Biochemist: The target is the transcriptional regulatory protein TcrA from Gimesia panareensis.

Target sequence: MTTKNNQRPLSKLDDYRVLLVEDDPDSQRQITHYLEQAGANVFVVDNGQAAINMALEATQNGFQFEIILMDIEMPGLTGFEAASQLRSEGYKGNIIAFTAYEEKYCREQSLRAGCDEFISKLANRETILEVIRNHSFQQYLKQRMNRVAKTFFNLD

Starting nanobody, numbered sequentially along the chain: EVQLQASGGGFVQPGGSLRLSCAASGSTSGLYYVGWFRQAPGKEREFVSAIPWNGDDRSYYADSVKGRFTISRDNSKNTVYLQMNSLRAEDTATYYCAPLGGSYPRGGYGYWGQGTQVTVSS

The predicted pose of the binder on its target:
Amino acid sequence: MTTKNNQRPLSKLDDYRVLLVEDDPDSQRQITHYLEQAGANVFVVDNGQAAINMALEATQNGFQFEIILMDIEMPGLTGFEAASQLRSEGYKGNIIAFTAYEEKYCREQSLRAGCDEFISKLANRETILEVIRNHSFQQYLKQRMNRVAKTFFNLD
Amino acid sequence: EVQLQASGGGFVQPGGSLRLSCAASGSTSGLYYVGWFRQAPGKEREFVSAIPWNGDDRSYYADSVKGRFTISRDNSKNTVYLQMNSLRAEDTATYYCAPLGGSYPRGGYGYWGQGTQVTVSS
Repeated sequence: MTTKNNQRPLSKLDDYRVLLVEDDPDSQRQITHYLEQAGANVFVVDNGQAAINMALEATQNGFQFEIILMDIEMPGLTGFEAASQLRSEGYKGNIIAFTAYEEKYCREQSLRAGCDEFISKLANRETILEVIRNHSFQQYLKQRMNRVAKTFFNLD
Repeated sequence: EVQLQASGGGFVQPGGSLRLSCAASGSTSGLYYVGWFRQAPGKEREFVSAIPWNGDDRSYYADSVKGRFTISRDNSKNTVYLQMNSLRAEDTATYYCAPLGGSYPRGGYGYWGQGTQVTVSS
């Protein structure tokens, strides 16, 4: 009890399974480091098709990612196209767009493609971790509230 | 294209140990991760462990096997191993190794094969 009042909480991703989709090796290494220091288990692929394959194969075999962190600017199949294809294949997991482009334009395009949120690559470590953590918590609350609404109001 | 072949299963008593092997043949250039999966009769296939094919050897484990199983890699033999210790009846299953994530079409990358049977019985 008292220890919680005397310490600021740190952003934590303990036991989160994260799929990082990033084609730049330096960015792969930096972001993996941030996520692993926060406790996450990070899988890395470097293109959109590999991201689709990994996410769908994992789900089919009982291995679910809490978050896909999807770089939008990739050669070949773009991150927007990968997210859209995942949704058309029925993928229900969290997809967060991750890009260096200006926030407003890319956020609108990301949501249109089926991403749940957007993070700028220019954000600092703590911001990246907090968005990932808050999104996962909000998804949990959303699912719980949907169950309550179905029970109390007989809604889908 | 890569082919992964699991072997090393057998019969063991509870508390015993086995070491499974996953030998890679063919081209491994598009191989991101090798995963171990298992399927008991009447149950869905479930994830056991994974290791990157290249780079560091940081590994991941399902909660049910943490502390008992260890995945490892020997690149000189193109082989991934699963050391299974403190085996329990619930570990009884067919074990498969398979690629996770690739740039190929899924049907043309990673053959699941027949797997290798592990039976834990007193």

Structural biologist: All structures and binding effects here come from computation, not measurement.

Biochemist: What does G102A+Y109R do?

Structural biologist: In the binder's CDR3 loop, the G102 backbone hydrogen-bonds to target N53, while Y109 has no lasting contact. Predicted affinity is higher, so this becomes the parent sequence. A102 only grazes target N53 and E57, and R109 grazes Q60, which leaves the gain unexplained.

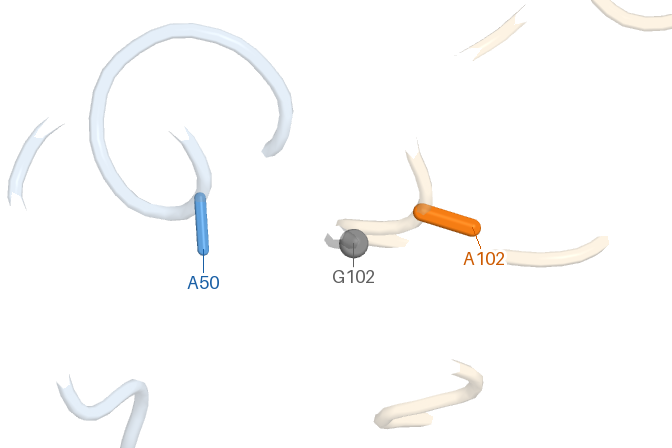
G102A near target A50, with the old side chain gray, the new one orange and target residues blue. These views use one predicted model apiece and draw its polar contacts as dashes; some don't hold up in repeat predictions, and the text doesn't count them.

Biochemist: And G101D, next door?

Structural biologist: The G101 backbone hydrogen-bonds to target E57. This design scores far below the parent sequence and has no reliable placement. Aspartate may crowd the target helix and repel E57.

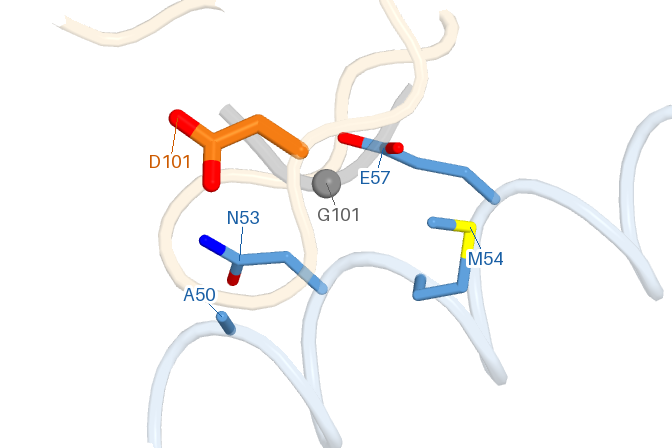
G101D overlaid on the parent pose, beside target N53, M54 and E57.

Biochemist: What about Y32P+Y104D?

Structural biologist: Y32, in CDR1, rests against target V45, D46 and A50 and hydrogen-bonds to D46 and N47. Y104, in CDR3, brushes target E57. Predicted affinity is much lower, and the pose is uncertain. Losing Y32's contacts is a plausible cause, though neither substitution is isolated.

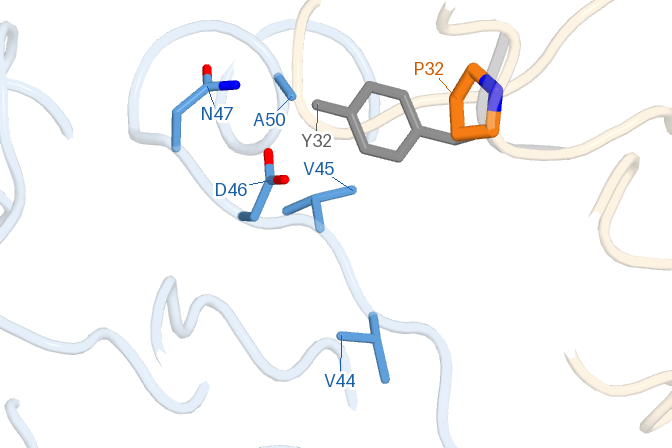
Y32P overlaid on the parent pose, near target V45, D46 and N47.

Biochemist: How does Y33R+L100V fare?

Structural biologist: Y33, in CDR1, lies against target F43 and M54 and hydrogen-bonds to the V44 backbone. L100, in CDR3, also meets M54. The modelled interface deteriorates sharply, leaving no dependable pose. A charge and a shorter side chain probably cover this hydrophobic patch poorly.

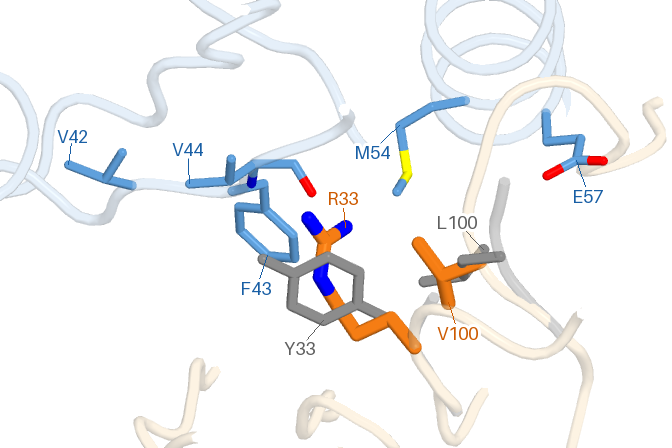
Y33R+L100V overlaid on the parent pose, near target F43, V44 and M54.

Biochemist: What happens with Y32W+Y104W?

Structural biologist: Y32 bonds to the target's D46 and N47 loop, while Y104 just reaches target E57. The design scores far below the parent sequence and cannot be placed with confidence. Tryptophan is aromatic, but its bulk and missing hydroxyl may not suit position 32.

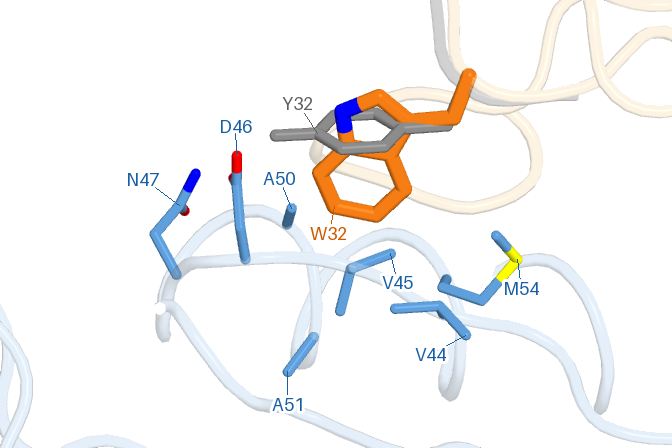
Y32W overlaid on the parent pose, beside target D46, N47 and A50.

Biochemist: And Y32W+S103H?

Structural biologist: Y32 has those same contacts, and S103, in CDR3, skims target N53. Predicted affinity is again much lower, with no trustworthy pose. Y32W is the shared suspect, although it never appears alone.

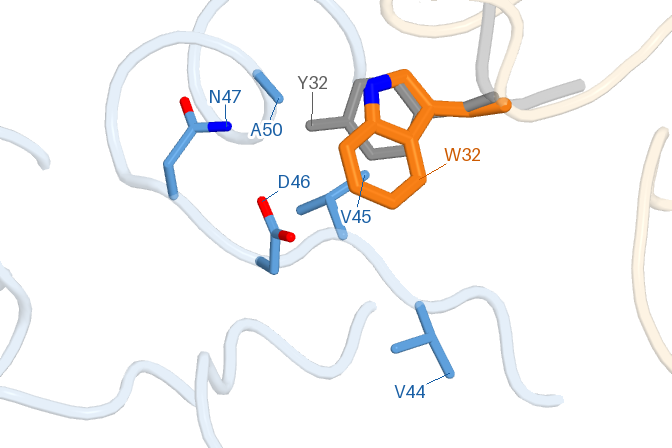
Y32W with target V45, D46, N47 and A50.

Biochemist: What does G101N give?

Structural biologist: It replaces the glycine whose backbone bonds to target E57. The modelled interface deteriorates greatly, and no clear pose emerges. Since neutral asparagine fares like aspartate, size or backbone shape seems a likelier problem than charge alone.

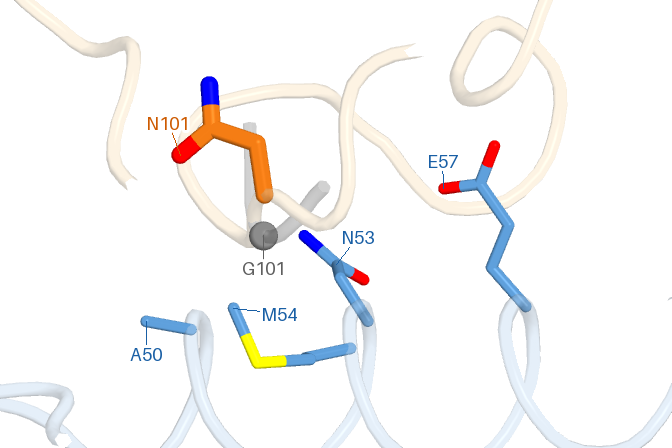
G101N beside target N53, M54 and E57.

Biochemist: How about L100W?

Structural biologist: The leucine leans on target M54. With tryptophan, predicted affinity is higher, and the substitution is carried forward. W100 contacts target F43, M54, E57, A58, F63 and F65 and hydrogen-bonds to the M54 backbone. Its larger ring probably fills a mostly hydrophobic hollow that leucine leaves open. Elsewhere, binder A50 loses contact with target F43, and binder D63 no longer sits near the like-charged target D15.

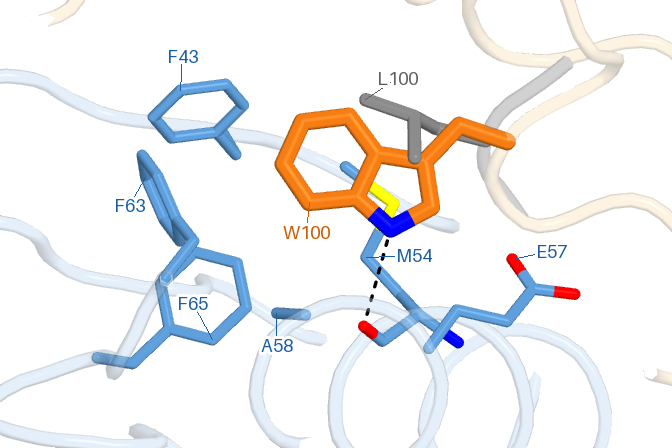
L100W among target F43, M54, A58, F63 and F65.

Biochemist: What comes of G101A+S103A+R106S?

Structural biologist: G101 bonds to target E57, and S103 grazes Q49 and N53. R106, also in CDR3, lies along target L56 and E57 and forms a salt bridge with E89. This design scores below the parent sequence. A101 keeps the backbone bond and meets target M54, A103 brushes N53, and S106 has no stable partner. Losing the arginine's contacts may be the cost, but the alanines could contribute.

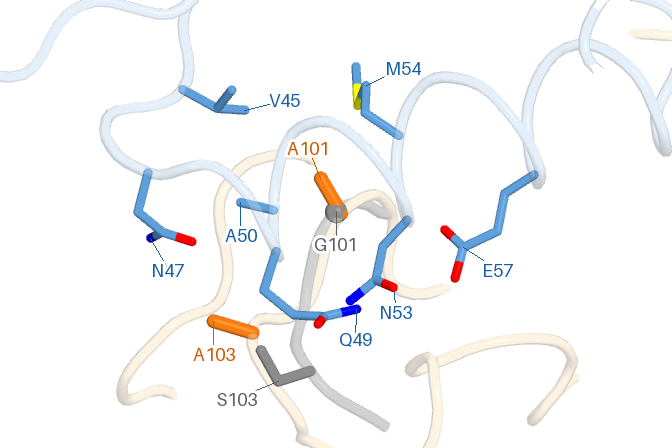
G101A+S103A near target N53, M54 and E57.

Biochemist: And D57G+S103T+P105S?

Structural biologist: Neither binder D57, in CDR2, nor P105, in CDR3, holds a contact, and S103 skims target Q49 and N53. The modelled interface improves, making this the parent sequence. S105 hydrogen-bonds to target E57 and Q60, with a backbone bond to E57 as well. G57 stays free and T103 grazes target N53. Binder Y104 now settles against target N53 and L56, and G101 switches its backbone bond from E57 to N53. Serine offers a hydroxyl and a backbone NH that proline lacks, which may help, though its effect is not isolated.

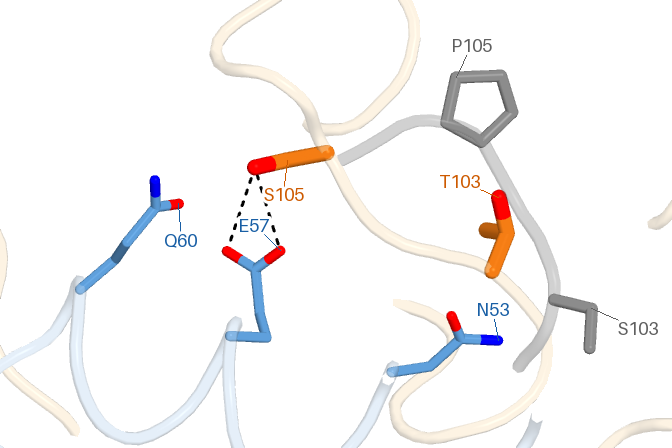
S103T+P105S near target N53, E57 and Q60, with the old binder overlaid on the new pose.

Biochemist: What about Y33N+G101T+Y104K?

Structural biologist: Y33 covers target F43 and M54, and G101 bonds to N53. Y104 lies across target N53, L56, E57 and Q60, hydrogen-bonding to Q60. Predicted affinity is far lower, and the placement is unreliable. Removing both rings while crowding position 101 offers several possible causes.

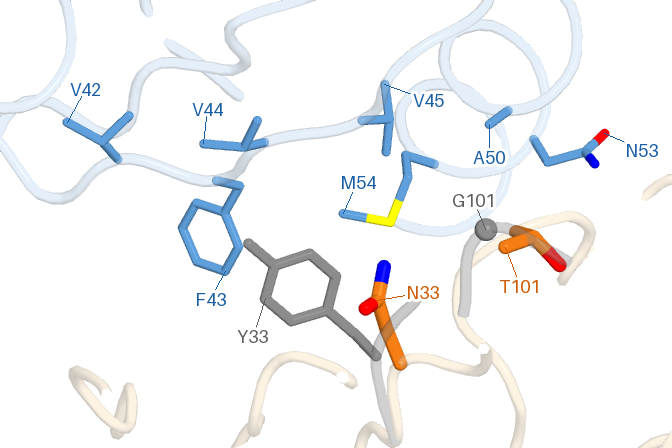
Y33N+G101T overlaid on the parent pose, near target F43, N53 and M54.

Biochemist: How does G101K+Y104W+S105T do?

Structural biologist: These binder residues follow one target helix, with G101 bonding to N53, Y104 to Q60, and S105 to E57 and Q60. The design scores far below the parent sequence, without a credible pose. Lysine may be too large at 101, though the other substitutions could also matter.

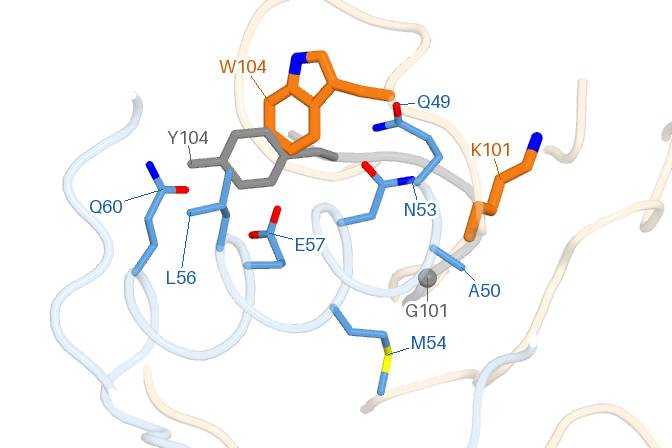
G101K+Y104W overlaid on the parent pose, along target N53, L56, E57 and Q60.

Biochemist: What does Y32S do alone?

Structural biologist: The tyrosine covers target V45, D46 and A50 and bonds to D46 and N47. The modelled interface deteriorates severely. S32 hardly reaches V45, the binder shifts, and CDR3 loses backbone bonds to target N53 and E57 and its packing against L56. A hydroxyl apparently needs tyrosine's ring and reach to work here.

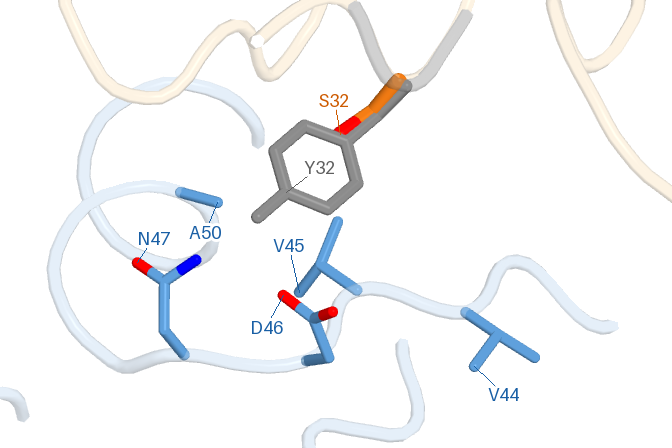
Y32S beside target V45, D46 and N47.

Biochemist: And Y104V+S105G+Y111K?

Structural biologist: Y104 and S105 hold the target helix around E57 and Q60, and Y111, in CDR3, rests on E57. Predicted affinity is about unchanged, so the parent sequence stays. None of the new residues keeps a contact, and G101 loses its bond to target N53. In a shifted pose, framework Y60 leaves target R17 and F63, packs against V42, and hydrogen-bonds to E36 and the V42 backbone. Those gains may offset the losses.

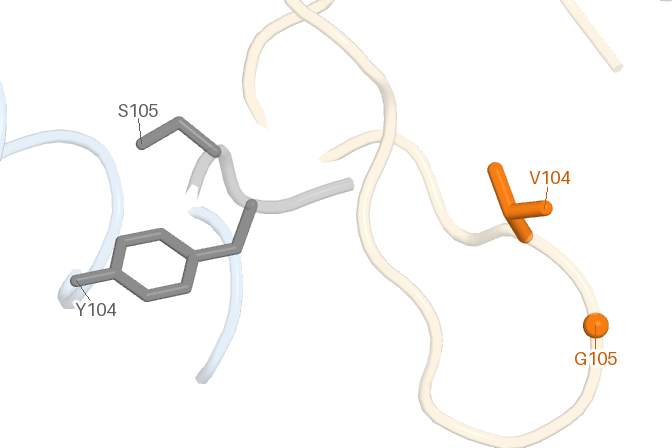
Y104V+S105G, with the old binder overlaid on the new pose.

Biochemist: What about Y33R by itself?

Structural biologist: Y33 sits on target F43 and M54 and bonds to the V44 backbone. Predicted affinity is much lower, with no convincing pose. Arginine is thus harmful even without L100V, probably because a flexible, charged chain replaces a ring on a nonpolar surface.

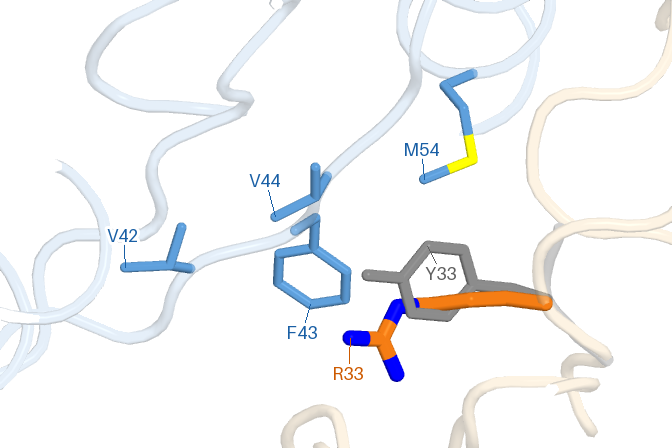
Y33R overlaid on the parent pose, beside target F43, V44 and M54.

Biochemist: And Y104F?

Structural biologist: Y104 spans target N53, L56, E57 and Q60 and hydrogen-bonds to Q60. This design scores below the parent sequence. F104 makes no lasting contact, and S105 loses its bonds to target E57 and Q60, although binder R106 gains packing and a bond with target N53. The hydroxyl may steady this loop arrangement, but the valine design suggests a shifted pose can manage without it.

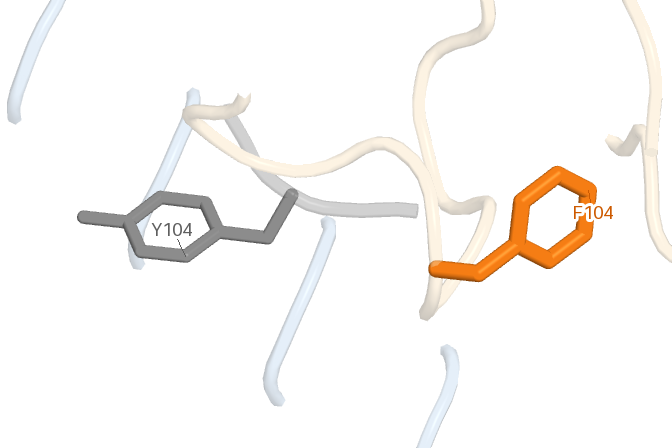
Y104F, with the old binder overlaid on the new pose.

Biochemist: Which design is best overall?

Structural biologist: The one carrying D57G+L100W+G102A+S103T+P105S+Y109R. Its predicted affinity is far higher than the starting nanobody's, and its interface is modelled with confidence.

Final sequence: EVQLQASGGGFVQPGGSLRLSCAASGSTSGLYYVGWFRQAPGKEREFVSAIPWNGDGRSYYADSVKGRFTISRDNSKNTVYLQMNSLRAEDTATYYCAPWGATYSRGGRGYWGQGTQVTVSS

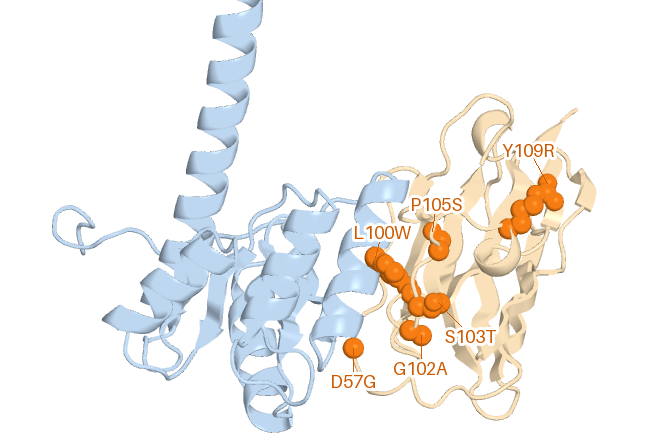
The final complex, with the target pale blue, the binder pale orange and side chains that differ from the start as orange spheres.

Biochemist: What does this target want from a binder?

Structural biologist: The predictions favor aromatic cover for the target's hydrophobic patch around F43 and M54, from tryptophan at binder position 100 and tyrosine at 33. They also favor tyrosine at 32, reaching target D46 and N47. Along the target helix from N53 to Q60, they prefer glycine at 101, with Y104 and S105 as hydrogen-bonding partners, though that pair is replaceable in another pose.

Around this core, binder F37, R45, F47 and W112 meet target N61, binder Y60 lies on F43, and R58 pairs with target E36, but no substitution tests those positions. The predictions argue against replacing either CDR1 tyrosine, putting side chains as large as aspartate or asparagine at 101, or removing only the hydroxyl of Y104.